The target is an FlgD Ig-like domain-containing protein from the FCB group.

Target sequence: MQLKQNYPNPFNPATTIPFALSADLFANGHRPVVSLKIYNVLAQLVATPILQGSGEQVDNLQLSCSSATECSFSAYWDGNVRSTGQQAASGVYIYQLVVDGRRFTKKMIIMK

Starting nanobody, numbered sequentially along the chain: EVQLVESGGGLVQAGGSLRLSCVASGITFDPLFQAWYRQPPGNERDWVATIVEDLTYYADSVKGRFTVSRDNAKNTLYLQMNSLEPEDTATYYCWDLQRQIWGQGTLVTVSS

Predicted complex (target, then binder):
Amino acid sequence: MQLKQNYPNPFNPATTIPFALSADLFANGHRPVVSLKIYNVLAQLVATPILQGSGEQVDNLQLSCSSATECSFSAYWDGNVRSTGQQAASGVYIYQLVVDGRRFTKKMIIMK
Amino acid sequence: EVQLVESGGGLVQAGGSLRLSCVASGITFDPLFQAWYRQPPGNERDWVATIVEDLTYYADSVKGRFTVSRDNAKNTLYLQMNSLEPEDTATYYCWDLQRQIWGQGTLVTVSS
């Protein structure tokens, strides 16, 4: 499984965050629970992006896949801070994918 | 089991210096994101400083006086605190975003 680099990066105002889960995470009817959270450099939660296709926030979201090898997903962040509704400022941000308790982290850059 | 252990706190005169350490046990630090927070007596935790890879960020109240650094070979995060003021009195905690764990804290008391 893999958390991938967001694109565009740098971005303004929106970005896509791709990730892939191996098919073995779905074995025996298991549906992995996934969260994707965005933090600023103060370690404050800034946003929870939405899953492309469903529009659901990627927050303890159970995923399904019927592929034999790998399932690809994309999350979308419009660049808005969840608590204020305002556009996030230029700077470095961190996104963290959690899949059944396993954590993967990457940085991204907003450049307005 | 992963633990973060802070040390180096104590009583110091205003204008003095301390260096805090945070050692990860049970694993090596992932080098992406660690931070220092502090909790003054009777108050909420406040952000102090963050290190993201090679980049450092500071709260305005400590900028120019405090320096965060990391020694990956020693699995240790540092906070060098210079020109200490009584308002710096707090329990200092380290935070690892990738594992979302806190240390147990080390008390710093700055006397007049």

All structures and binding effects described here are computed, not measured.

## Variant 1: L97M, R99Y

These two CDR3 mutations improve predicted binding. M97, like the leucine, rests against target Y39 and I94 and hydrogen-bonds through its backbone to target Q96. Position 99 only grazes target R103 before and after. The contacts do not explain the gain, though removing a positive charge near R103 may help. This variant becomes the working design.

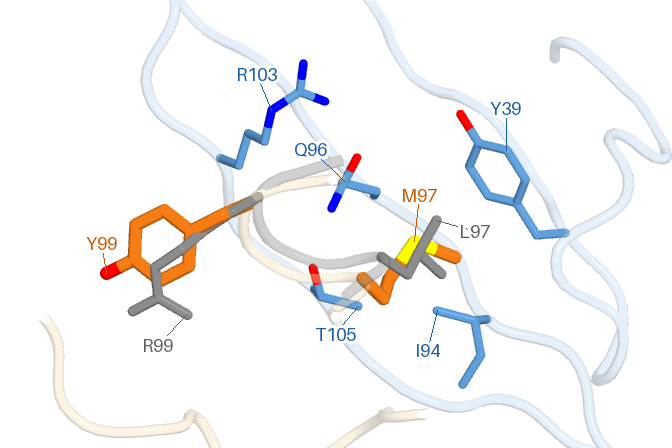
L97M and R99Y near target Y39, I94, Q96 and R103, with old side chains gray, new ones orange and target residues blue. Only one of the repeated predictions is pictured each time, with dashes for its possible hydrogen bonds; the text counts only contacts that most of the models share.

## Variant 2: Y57N, Y99P

Predicted affinity is far lower, and the complex cannot be modelled reliably. Asparagine removes the CDR2 ring that lay against target V41, while proline may distort the CDR3 backbone. Either could be responsible, and neither is kept.

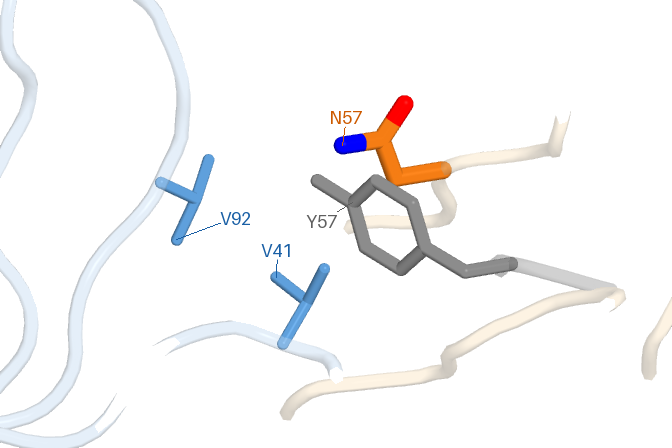
Y57N with target V41 and V92.

## Variant 3: P31S, F33M, M97L, Q100G

This set is inferior by the score and is dropped. In CDR1, position 31 makes no lasting contact, and M33 retains the phenylalanine's partners, target V41, A43 and I94. The losses center on CDR3. G100 gives up hydrogen bonds to target Y39 and Q96 and contact with R103, and L97 lacks the backbone bond to Q96. Binder Q98 also loses its side-chain bonds to target R103 and T105, while gaining a backbone bond to R103. The thinner polar network plausibly explains the decline.

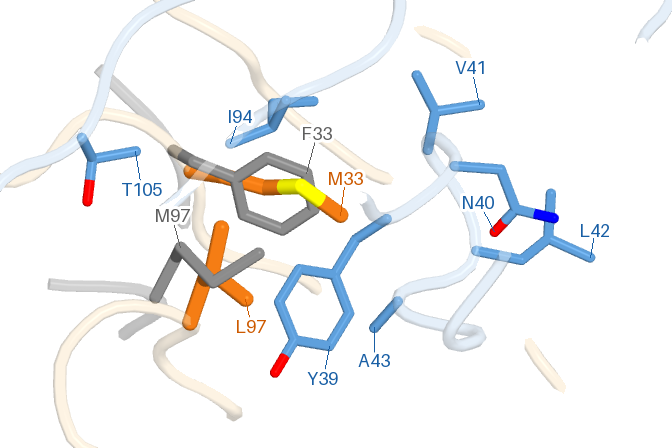
F33M and M97L near target Y39, V41, A43 and I94.

## Variant 4: L55E, M97L, Y99H, Q100R

The combination is predicted to be severely damaging and yields no dependable binding mode. R100 replaces the glutamine bonded to target Y39 and Q96 and would put a positive charge beside target R103. That is a reasonable suspect, but the four mutations cannot be separated. All are discarded.

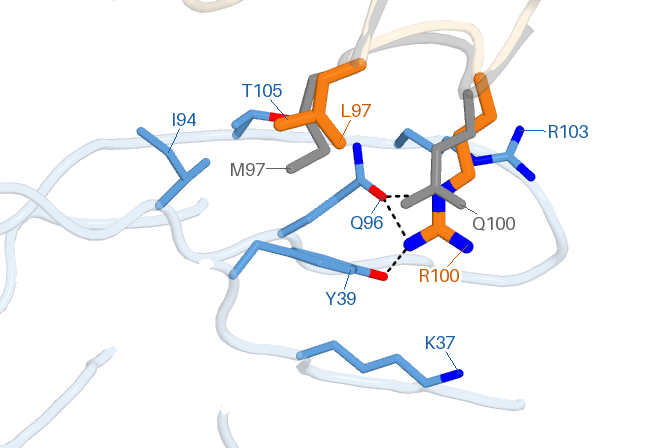
Q100R and M97L near target Y39, I94, Q96 and R103.

## Variant 5: V52I

This CDR2 mutation is predicted to be advantageous. The valine touched target K107, whereas isoleucine contacts target V41, V92 and I94. One extra carbon apparently lets the side chain cover more of this hydrophobic patch. I52 joins the working design.

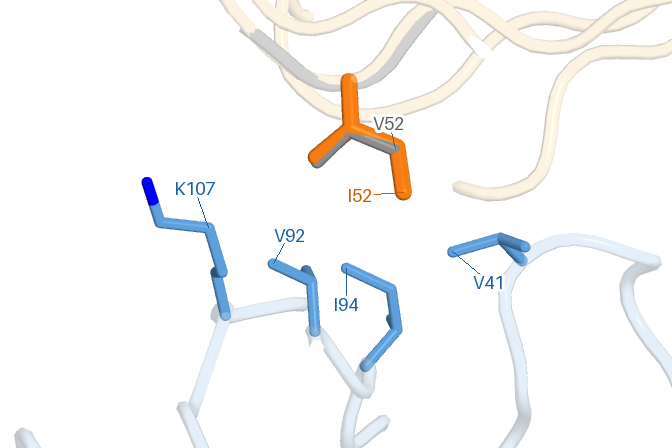
V52I with target V41, V92, I94 and K107.

## Variant 6: F33V, Q98W

Predicted binding is greatly reduced, with no credible placement on the target. Valine is probably too short to span target V41, A43 and I94 as F33 does. Tryptophan cannot readily reproduce the Q98 side-chain bonds to target T105 and the R103 backbone. The pair is not retained.

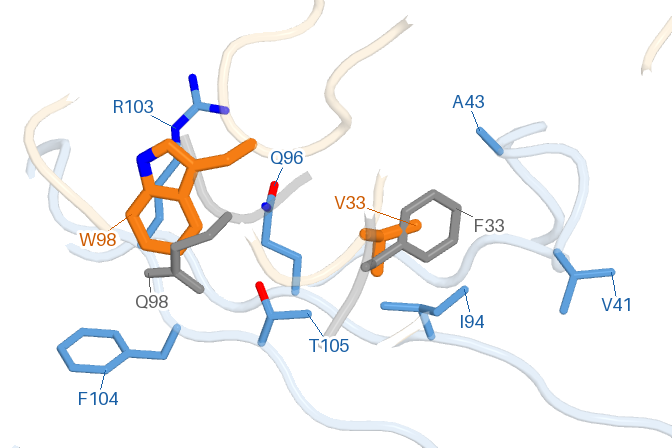
F33V and Q98W near target V41, A43, I94, R103 and T105.

## Variant 7: F33N

Predicted affinity is much lower, and the binder's position becomes uncertain. A small polar amide is likely a poor substitute for a ring lying on the nonpolar side chains of target V41, A43 and I94. F33 stays.

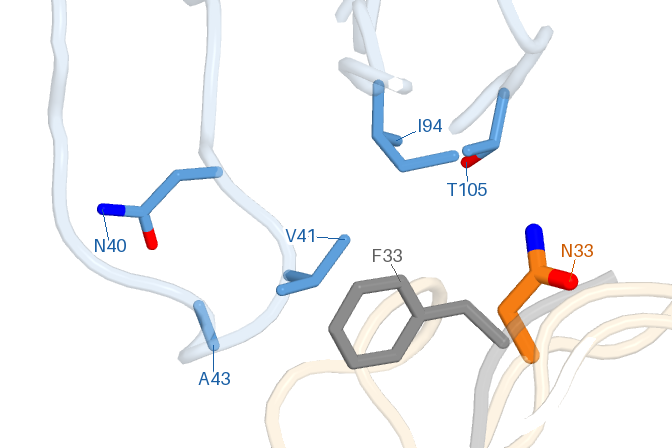
F33N, overlaid on the earlier design's pose, near target V41, A43 and I94.

## Variant 8: F33Q

Glutamine is predicted to be highly damaging and gives no reliable complex. It reaches farther than asparagine but still brings an amide to the target's hydrophobic patch, suggesting that length alone is insufficient. F33 is kept.

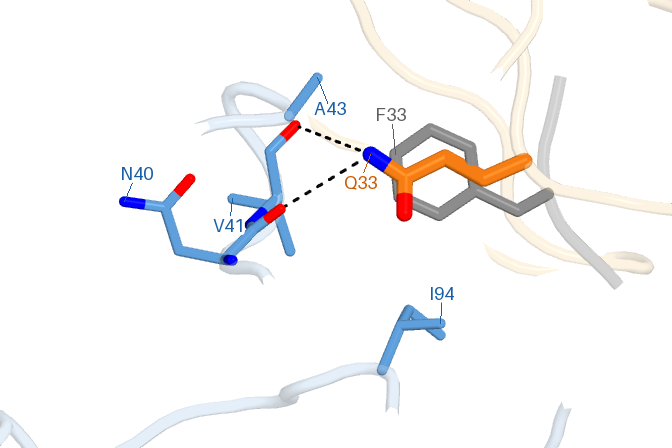
F33Q near target V41, A43 and I94.

## Variant 9: I52L, D54E, W95F, Y99N

This variant is superior by the score. L52 keeps target V92 but exchanges V41 and I94 for K107. F95 touches target A43 as the tryptophan did, position 54 remains without a stable partner, and N99 only skims target R103. Binder M97 gains contact with target I94 as binder L32 loses it. These small rearrangements do not clearly account for the gain, and no single mutation can be credited. All four enter the working design.

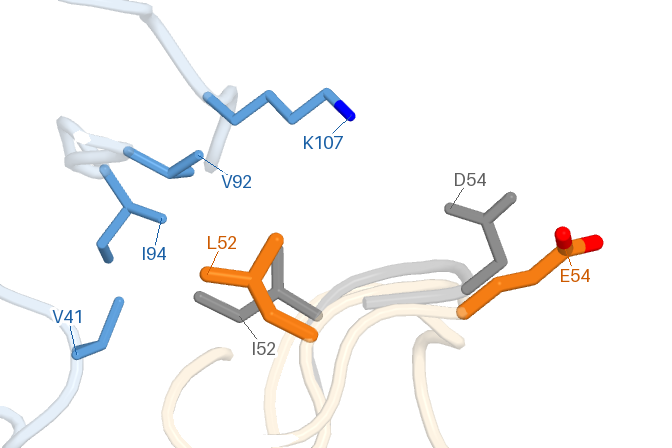
I52L and D54E near target V41, V92, I94 and K107.

## Variant 10: T50V

Predicted binding is sharply reduced, and no trustworthy complex emerges. T50 in CDR2 both touches target V41 and hydrogen-bonds to its backbone. Valine has nearly the same shape but no hydroxyl, which points to that bond as an important anchor. Threonine remains.

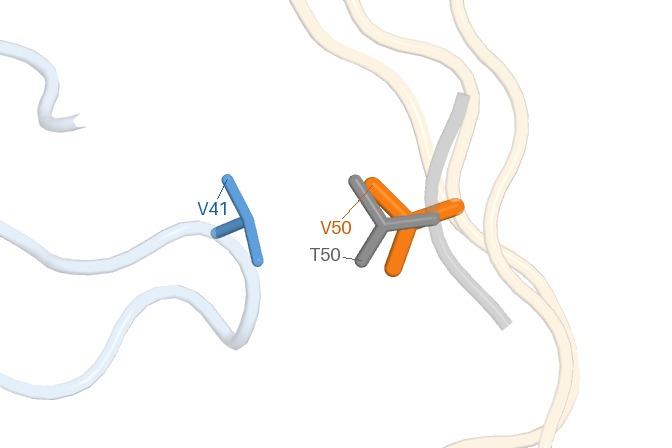
T50V with target V41.

## Variant 11: F29L, L52I, L55E, T56Q

These mutations are predicted to be tolerated, leaving the score about the same. I52 keeps target V92 and trades K107 for V41, so either aliphatic residue seems to serve. Positions 29 and 56 form no persistent contacts, and position 55 only brushes target V92 as leucine or glutamate. The working design is unchanged.

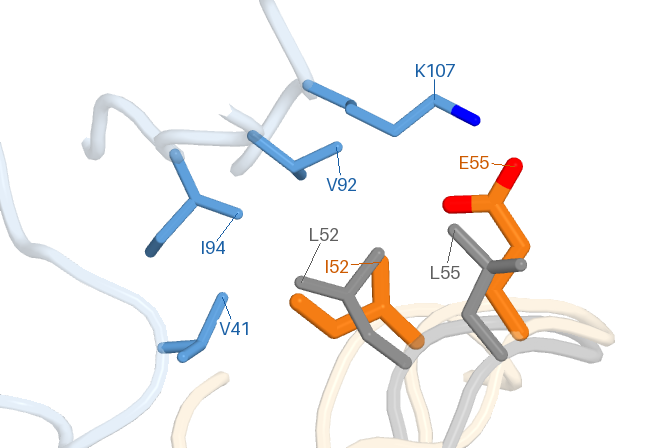
L52I and L55E near target V41, V92, I94 and K107.

## Variant 12: Y57F, Q98T

Predicted affinity is lower, so the pair is set aside. F57 keeps target V41 and adds V92. T98 preserves the backbone bond to target Q96 but loses the bonds to T105 and the R103 backbone, perhaps because it is too short. Binder M97 also leaves target A43. The missing hydrogen bonds are the likelier cause, although neither mutation is isolated.

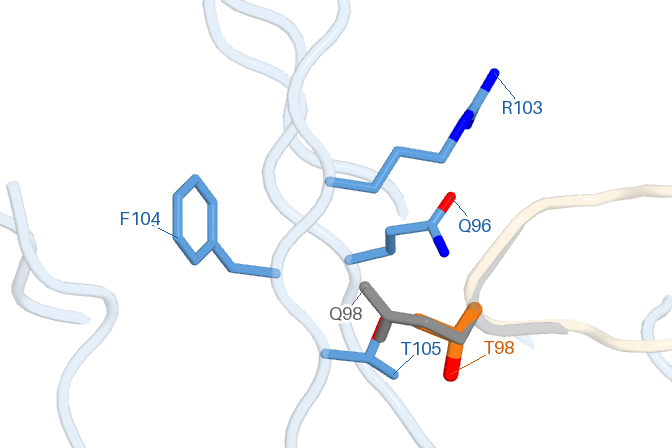
Q98T with target Q96, R103, F104 and T105.

## Variant 13: Q98L

Leucine is inferior by the score. It keeps the backbone bond to target Q96 and leans on R103, but has no amide to bond with T105 or the R103 backbone. Binder T50 and M97 also lose nonpolar contact with target V41 and I94, respectively. Bulk appears not to replace hydrogen bonding here, and Q98 stays.

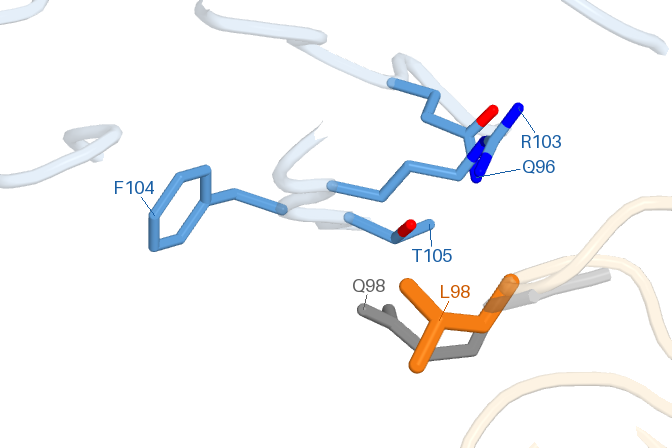
Q98L with target Q96, R103, F104 and T105.

## Variant 14: L32I, T50S

Although conservative, these mutations are predicted to be strongly damaging. I32 in CDR1 holds target T105 but loses K106. S50 retains the bond to the target V41 backbone but loses the nonpolar contact with that residue, and binder M97 separates from target I94. Exact side-chain shape may matter at either site. Neither change is adopted.

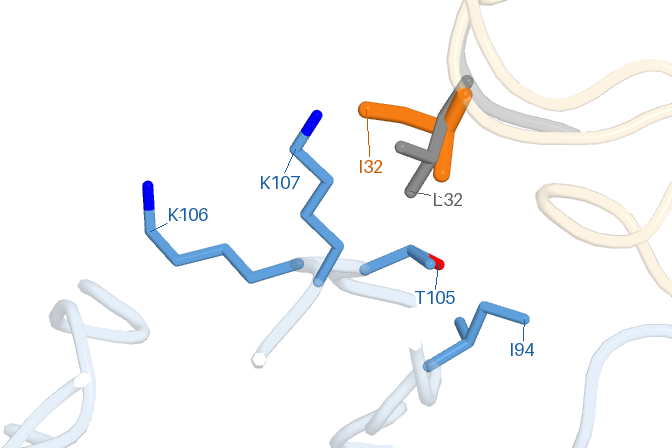
L32I with target I94, T105, K106 and K107.

## Variant 15: F33S

Predicted binding is much reduced, and the model finds no convincing arrangement. Small, polar serine would leave target V41, A43 and I94 largely uncovered, consistent with a need for hydrophobic bulk. F33 is retained.

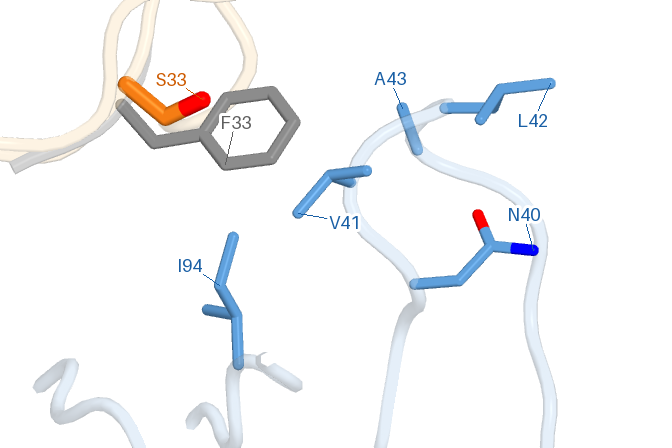
F33S near target V41, A43 and I94.

## Variant 16: E53R

Predicted affinity is far lower with this CDR2 charge reversal. E53 lies against target K107 and forms a salt bridge with it, whereas R53 has no stable contact, presumably because like charges repel. The loss spreads: binder T50 and M97 lose nonpolar contact with target V41 and I94, and binder Q98 loses its backbone bond to target Q96. Glutamate stays.

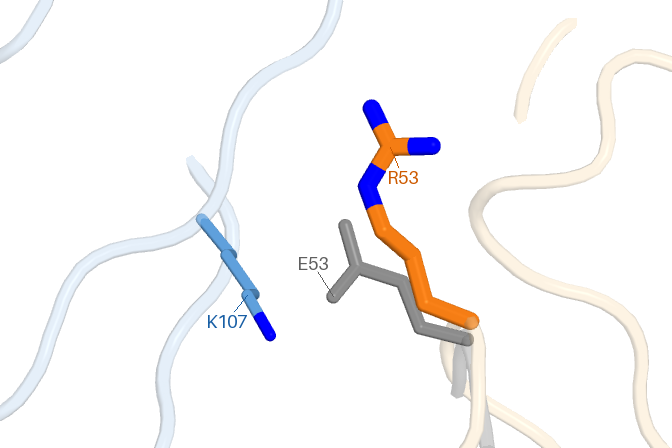
E53R with target K107.

## Variant 17: L32M, T50Y, M97I, N99E

This set is far inferior by the score, and its binding mode is unresolved. Tyrosine is probably too large to reproduce the T50 bond to the target V41 backbone. The mutations also alter L32, against target T105 and K106, and M97, against target Y39, A43 and I94. The cause cannot be assigned, and none is kept.

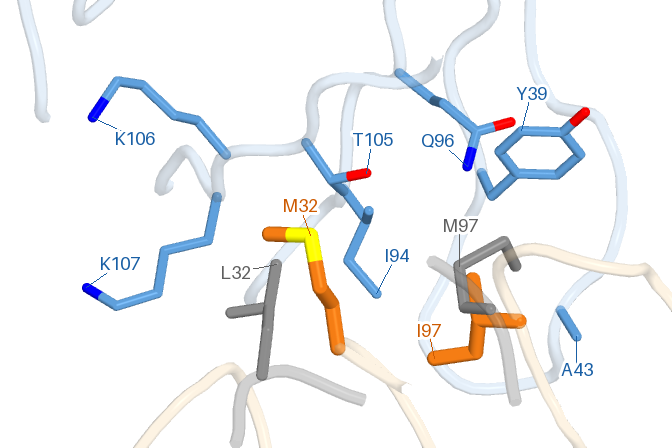
M97I and L32M near target Y39, A43, I94, T105 and K106.

## Variant 18: L32K, F33W, L52D, F95Y

Predicted binding is drastically reduced, without a well-defined complex. K32 would bring a positive charge toward target K106, and D52 a carboxylate toward nonpolar target V92. W33 and Y95 enlarge rings that sit against target A43. Any of these might contribute, and all are discarded.

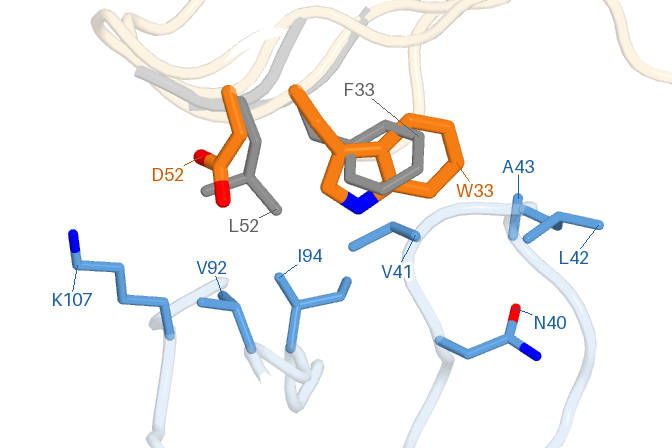
F33W and L52D, overlaid on the earlier design's pose, near target V41, A43, V92, I94 and K107.

## Final design

The best design is variant 9, which carries V52L, D54E, W95F, L97M and R99N relative to the start. Its predicted binding is greatly improved, and its interface is modelled with confidence.

Final sequence: EVQLVESGGGLVQAGGSLRLSCVASGITFDPLFQAWYRQPPGNERDWVATILEELTYYADSVKGRFTVSRDNAKNTLYLQMNSLEPEDTATYYCFDMQNQIWGQGTLVTVSS

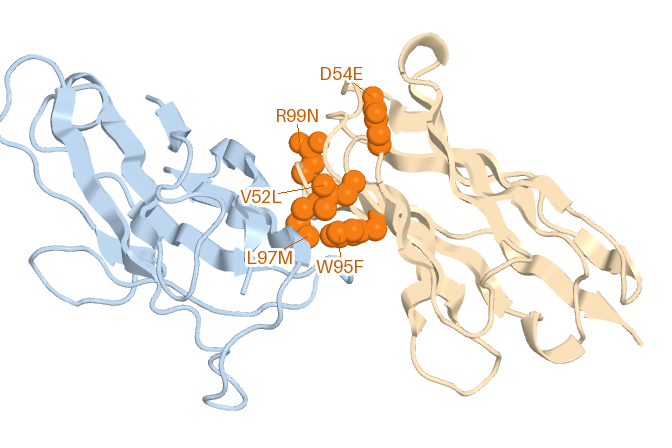
The final complex, with the target pale blue, the binder pale orange and side chains that differ from the start as orange spheres.

The predictions favor hydrophobic cover over target Y39, V41, A43, V92 and I94. This comes from binder F33, leucine or isoleucine at 52, an aromatic ring at 57, F95 and M97, with L32 alongside on target T105 and K106. Binder framework residues Y37 and W47 engage target L42 but were not varied.

Around this core, the predictions favor specific polar partners: binder T50 for the target V41 backbone, E53 for target K107, Q98 for target T105 and the R103 backbone, and, on less direct evidence, Q100 for target Y39 and Q96. Binder positions 29, 54, 55, 56 and 99 appear more permissive. The changes to avoid are polar residues at 33, loss of the hydroxyl at 50, positive charge at 53 and loss of the amide at 98.